Client: The target is a cyclase from a Caldilineaceae bacterium: MIYTHRFRVRAPLSAVADFHRQTASMGKITPPPILVRVHRAPAQVDSGEQMEFTMWMGPLPVRWVAQFEDVAEDSFVDRQVRGPFAQWVHRHTFVAVDEQITEVQDEVTVQLHEDSRWWQLVGFGMWMGLPVLFAYRAWRTRRLLVSTA

The starting binder is: DKEELIKALGITKEEFDAVIERYKKIAGDKDIEKLMFELFKKYKNDPATIAIMKKIIKLFLILTPQ

Predicted structure:
Amino acid sequence: MIYTHRFRVRAPLSAVADFHRQTASMGKITPPPILVRVHRAPAQVDSGEQMEFTMWMGPLPVRWVAQFEDVAEDSFVDRQVRGPFAQWVHRHTFVAVDEQITEVQDEVTVQLHEDSRWWQLVGFGMWMGLPVLFAYRAWRTRRLLVSTA
Amino acid sequence: DKEELIKALGITKEEFDAVIERYKKIAGDKDIEKLMFELFKKYKNDPATIAIMKKIIKLFLILTPQ
């Protein structure tokens, strides 16, 4: 299954890409009531680096280990090494619309676990939540980057 | 069968159609209907699993606008 999302933010590509490459940004753009507890992470996304965190969806802890791959000026991939899906590959792409506007493109390739009722339910819930998650992410990114203060 | 899925979930046809329409509008994706049928086919005789699927669907409808 493939999920896609795109939005535009009034900020240069380098600023948008730098924001997304900071691992601390994940908590800033994750919608309440989801809490992200980072166990280990590099300060910035870099190829081969890993991030381990727990997403608390109310009382439900979901442990996740992501590996960053193919990090470039305008793109990177985060791949689930351990987590709620059989496969999760999230490609981030940043496209300059002009010098002051950047389009953030997200492509997530997902496969649910085949033989676990529990993980299939968790995966179904997370898949149903992606539209809300990405809408919040777009809203927060715009607010955090369209700061002229 | 769509009617059997809706009856087993204990939701209305309007709620089912709303899930499909809202997910398609927001995400441009048709896989949600296919996923729901695949899980139903696998777990139709497991009322605990079906009840959790219903709760997830109801939450989605609360969190997404018409």

Consultant: All structures and binding outcomes here are predictions from modeled complexes, not measurements.

Client: How would you describe the impact of Y23L+D46W+F60I on binding?

Consultant: Strongly negative, most likely. The binder's Tyr23 hydrogen-bonds to the target's Trp127, Asp46 forms a salt bridge with its Arg117, and Phe60 rests on its Met128. The replacements cannot make those polar bonds, but the variant has no reliable pose, so the cause stays uncertain.

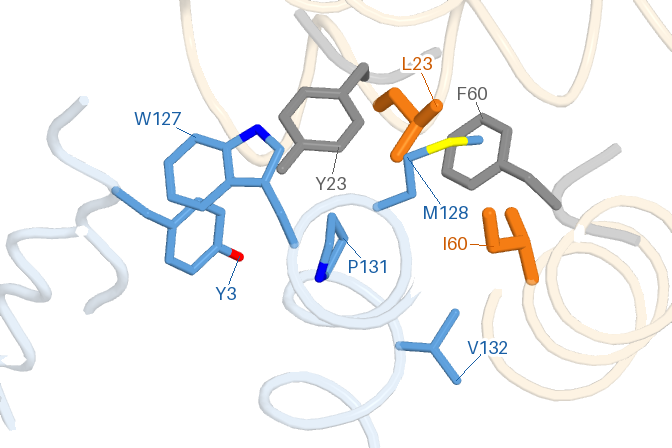
Y23L and F60I near the target's Tyr3, Trp127 and Met128, with old side chains gray, new ones orange and target residues blue. Here and below, any dashes link polar atoms that lie close in one sampled model; some don't hold up in repeat predictions, and the text doesn't count them.

Client: Does I32W+M53A disrupt association with the target?

Consultant: Yes, severely, by prediction. Ile32 and Met53 cover the target's Met128 and Phe124 respectively. Tryptophan may crowd the interface and alanine may leave a hollow, but no dependable pose emerges to show either.

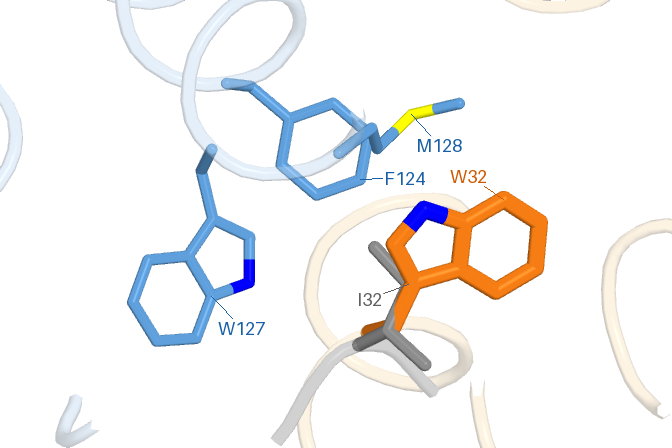
I32W beside the target's Phe124, Trp127 and Met128.

Client: Compared with the starting design, does I26M improve binding?

Consultant: Yes, predicted binding improves, and this becomes the reference. Both side chains lie against the target's Pro131. Flexible methionine may fit the ring better, though the contacts alone don't explain the gain.

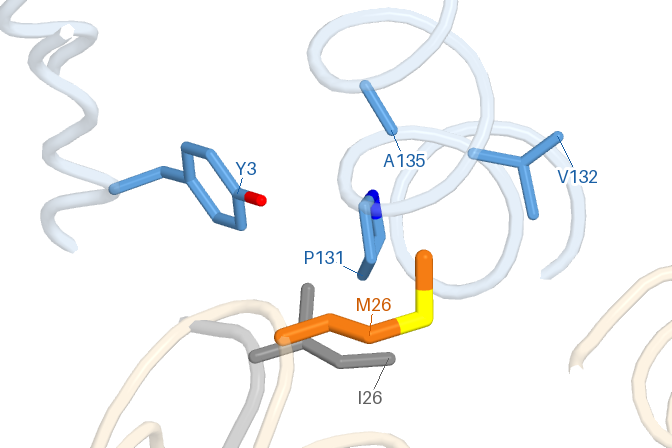
I26M near the target's Tyr3, Pro131 and Val132.

Client: Would D31S+I32T bind better or worse than the reference?

Consultant: Much better, in the model, so both changes stay. Ser31 settles against the target's Met1, which Asp31 only grazes. Thr32 keeps isoleucine's contact with the target's Met128 and adds a hydrogen bond to Trp127. In the binder's neighboring loop, Ala27 gains a backbone hydrogen bond to the target's Thr4, and Asp29 meets Trp127. Smaller side chains may let the loop sit closer, though neither change can be credited alone.

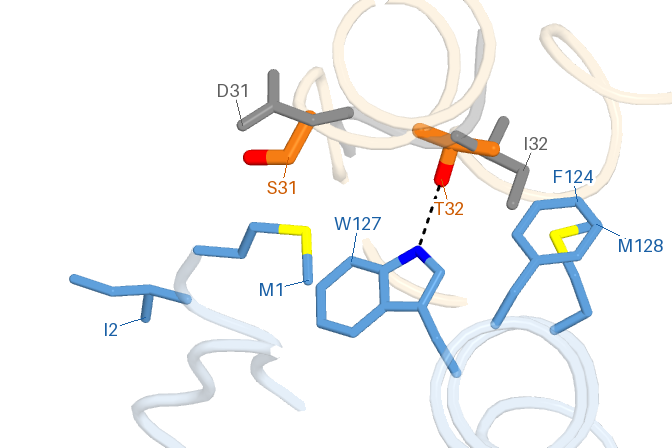
D31S and I32T with the target's Met1, Trp127 and Met128.

Client: What impact does Y23R+S31E+L35K have?

Consultant: Negative, most likely. Arg23 hydrogen-bonds to the target's backbone but loses tyrosine's packing on Tyr3. Glu31 still meets the target's Met1, while Lys35 gives up leucine's contact with Trp127, and the loop's recent contacts disappear. This largely nonpolar patch may accommodate the added charges poorly.

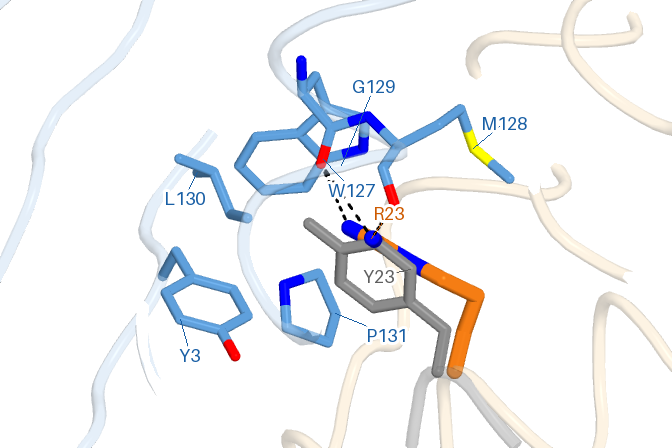
Y23R among the target's Tyr3, Trp127, Met128 and Pro131.

Client: Does Y23H+A27G+K41E disrupt association?

Consultant: No, it is predicted to promote association, and this is the new reference. His23 drops one of tyrosine's hydrogen bonds but keeps the one to the target's Trp127 backbone, along with the ring packing. Gly27 gives up packing on the target's Tyr3 and pairs backbone to backbone with Thr4, while Met26 and Asp29 gain hydrogen bonds to Tyr3 and Ile2. Glycine's flexibility may help the loop follow this strand, though its share is not isolated. Position 41 has no lasting contact either way.

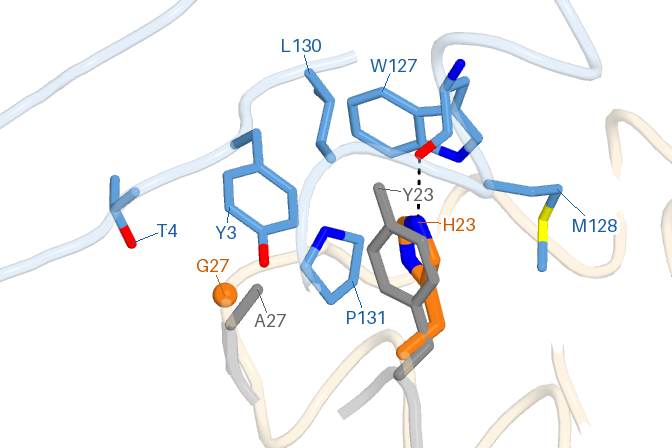
Y23H and A27G near the target's Tyr3, Thr4 and Trp127.

Client: Does G28S+D29G improve on the reference?

Consultant: No, predicted binding declines sharply. Ser28 packs against the target's Tyr3, which glycine only brushes. However, Gly29 loses aspartate's contacts with the target's Met1, Ile2 and Trp127, including the hydrogen bond to Ile2's backbone. Losing that anchor or reshaping the loop could be responsible.

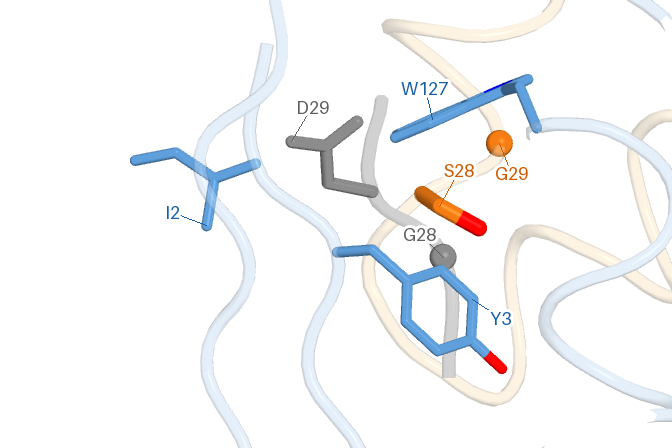
G28S and D29G near the target's Ile2, Tyr3 and Trp127, with the old binder laid onto the new pose.

Client: Would A48E bind better or worse?

Consultant: Neither; it is expected to bind about the same, so the reference stands. Neither side chain engages the target steadily in this comparison.

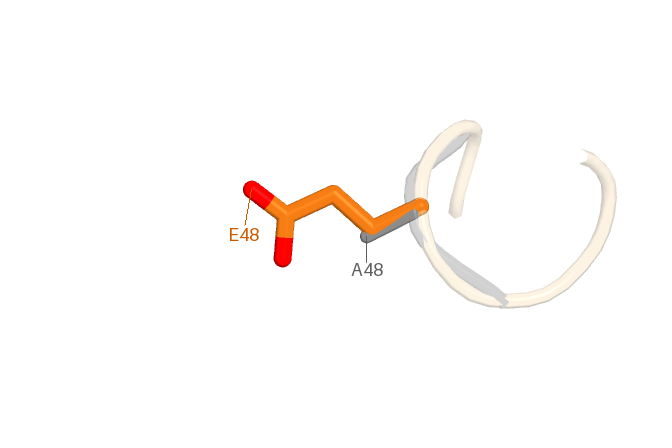
A48E, with no target residue close enough to draw.

Client: How would you describe the impact of M36I?

Consultant: Negligible, most likely. Isoleucine takes over methionine's packing on the target's Phe124, suggesting that either hydrophobic shape serves. The binder's His23 loses contact with the target's Tyr3, and its Thr49 loses a hydrogen bond to Arg117, at no evident cost.

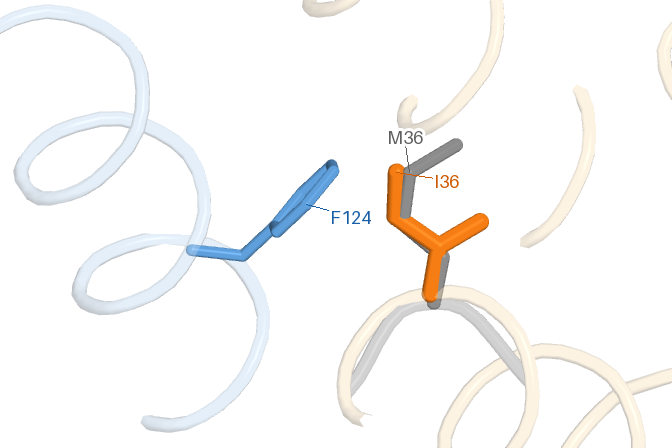
M36I against the target's Phe124.

Client: Does Y43H disrupt association?

Consultant: No, modeled association is essentially unaffected. Histidine loses tyrosine's hydrogen bond to the target's Arg117 backbone and its packing on Gln120. It still lies against Arg117 and hydrogen-bonds to Gln120, which appears sufficient.

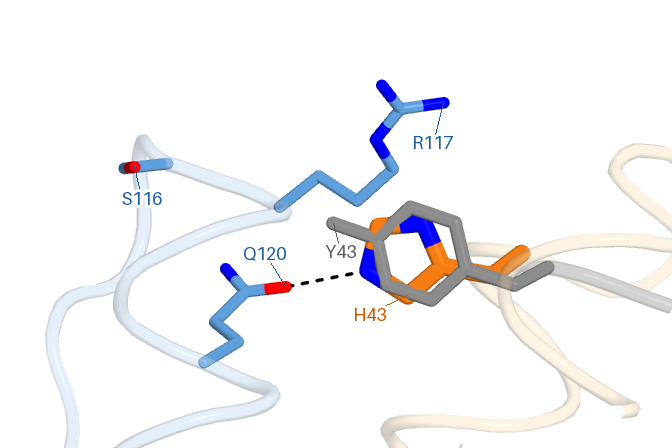
Y43H beside the target's Arg117 and Gln120.

Client: Is binding improved with D46Q?

Consultant: No, predicted binding is on a par. The salt bridge to the target's Arg117 becomes a hydrogen bond, so a neutral polar partner seems adequate.

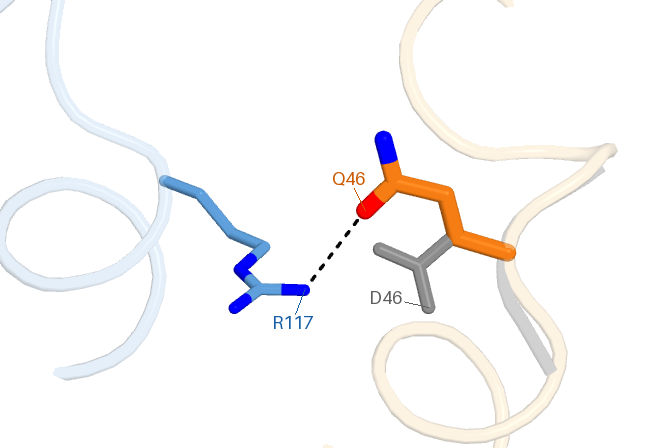
D46Q with the target's Arg117.

Client: Would M36R+I52S bind better or worse?

Consultant: Much worse, by prediction. Arg36 abandons methionine's contact with the target's Phe124. Ser52 still reaches the target's Leu121 but offers less nonpolar surface than isoleucine, and the binder's Thr32 comes away from Met128. Either change could weaken the hydrophobic seal along this target helix.

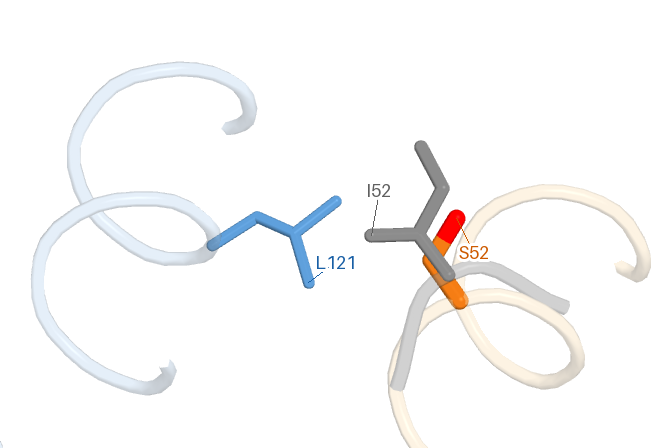
I52S next to the target's Leu121.

Client: What is the impact of D29L+L39I+K42V?

Consultant: Strongly negative, most likely. Leu29 only skims the target's Ile2, losing aspartate's hydrogen bond and packing. Ile39 keeps leucine's contact with the target's Phe124 but not Gln120. Val42 cannot replace lysine's hydrogen bonds to the target's Gln120 and Glu114 backbone. The lost polar anchors are plausible causes.

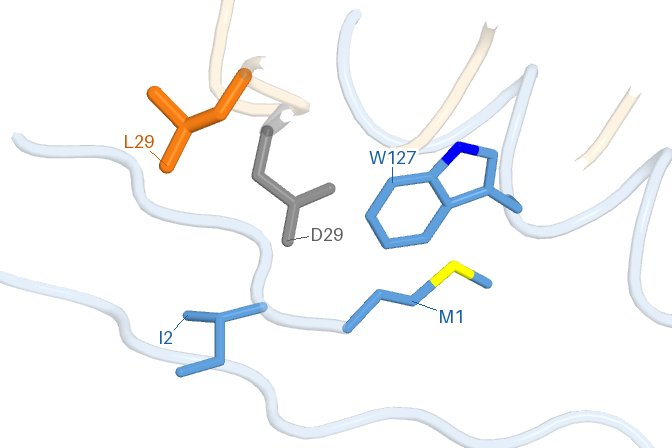
D29L near the target's Met1, Ile2 and Trp127.

Client: Does L39I alone disrupt association?

Consultant: No, predicted association is about unchanged. Here isoleucine meets both the target's Gln120 and Phe124, as leucine does. That points to D29L, K42V or the combination as the trouble in the previous variant.

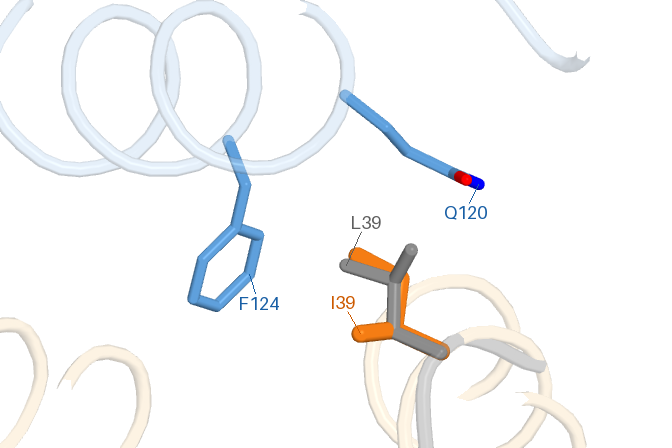
L39I with the target's Gln120 and Phe124.

Client: Does F60Y bind better than the reference?

Consultant: No, computed binding is comparable. Either ring rests on the target's Met128, and the added hydroxyl finds no target partner.

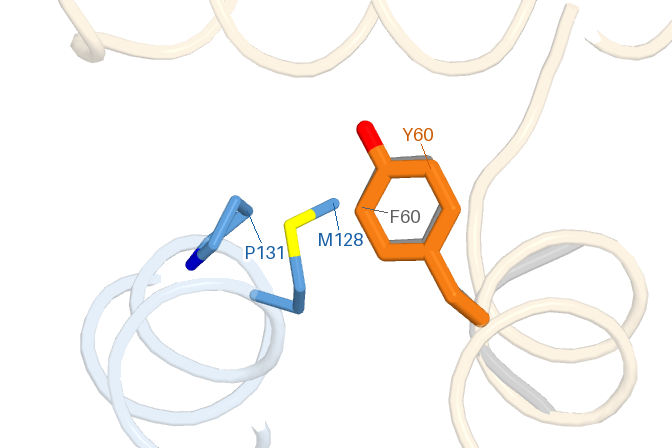
F60Y near the target's Met128 and Pro131.

Client: Would M36I+A48E+T49A bind better or worse?

Consultant: Neither; about the same, in the model. Ile36 again covers the target's Phe124. Ala49 loses threonine's hydrogen bond to the target's Arg117 and most of its packing there and on Leu121. Glu48 now forms a salt bridge with Arg117, which may compensate.

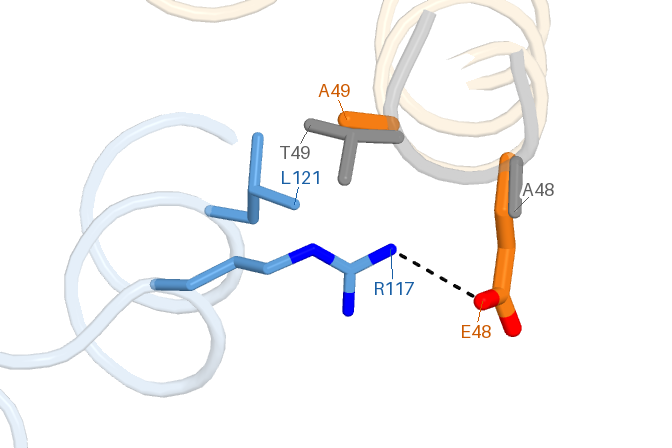
A48E and T49A near the target's Arg117 and Leu121.

Client: Which design comes out best overall?

Consultant: The reference carrying Y23H+I26M+A27G+D31S+I32T+K41E, with a confidently modeled interface and far better predicted binding than the start: DKEELIKALGITKEEFDAVIERHKKMGGDKSTEKLMFELFEKYKNDPATIAIMKKIIKLFLILTPQ

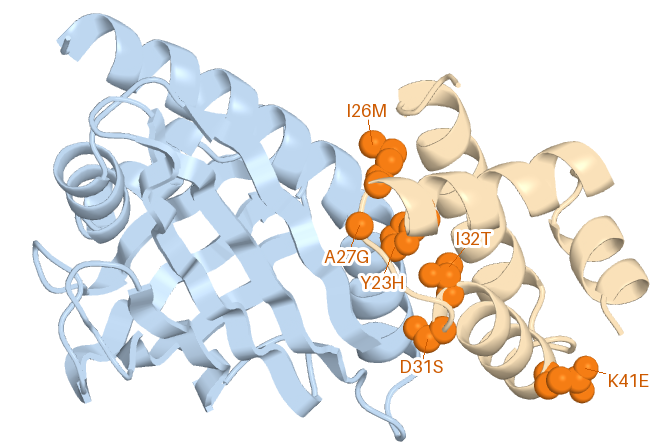
The final complex, with the target pale blue, the binder pale orange and side chains that differ from the start as orange spheres.

Client: What does this target want from a binder?

Consultant: The predictions favor hydrophobic cover for the target's Leu121, Phe124 and Met128, supplied by the binder's Leu35, Met36, Leu39, Ile52, Met53, Ile56, Ile57 and Phe60. Similar side chains are tolerated at 36, 39 and 60.

Around the target's Trp127 and Pro131, they favor a hydrogen-bonding ring at binder position 23, methionine at 26 and threonine at 32. Along the target's first strand, they favor a close-fitting loop with Gly27 and Asp29, followed by a small Ser31. The target's Arg117 and Gln120 suit polar partners at binder positions 42, 43 and 46, with some latitude at 43 and 46.

The combinations to avoid, by prediction, put charges or small polar groups in place of the main hydrophobic cover, pair added bulk at 32 with a trimmed 53, or remove Asp29 along with other nearby or anchoring residues.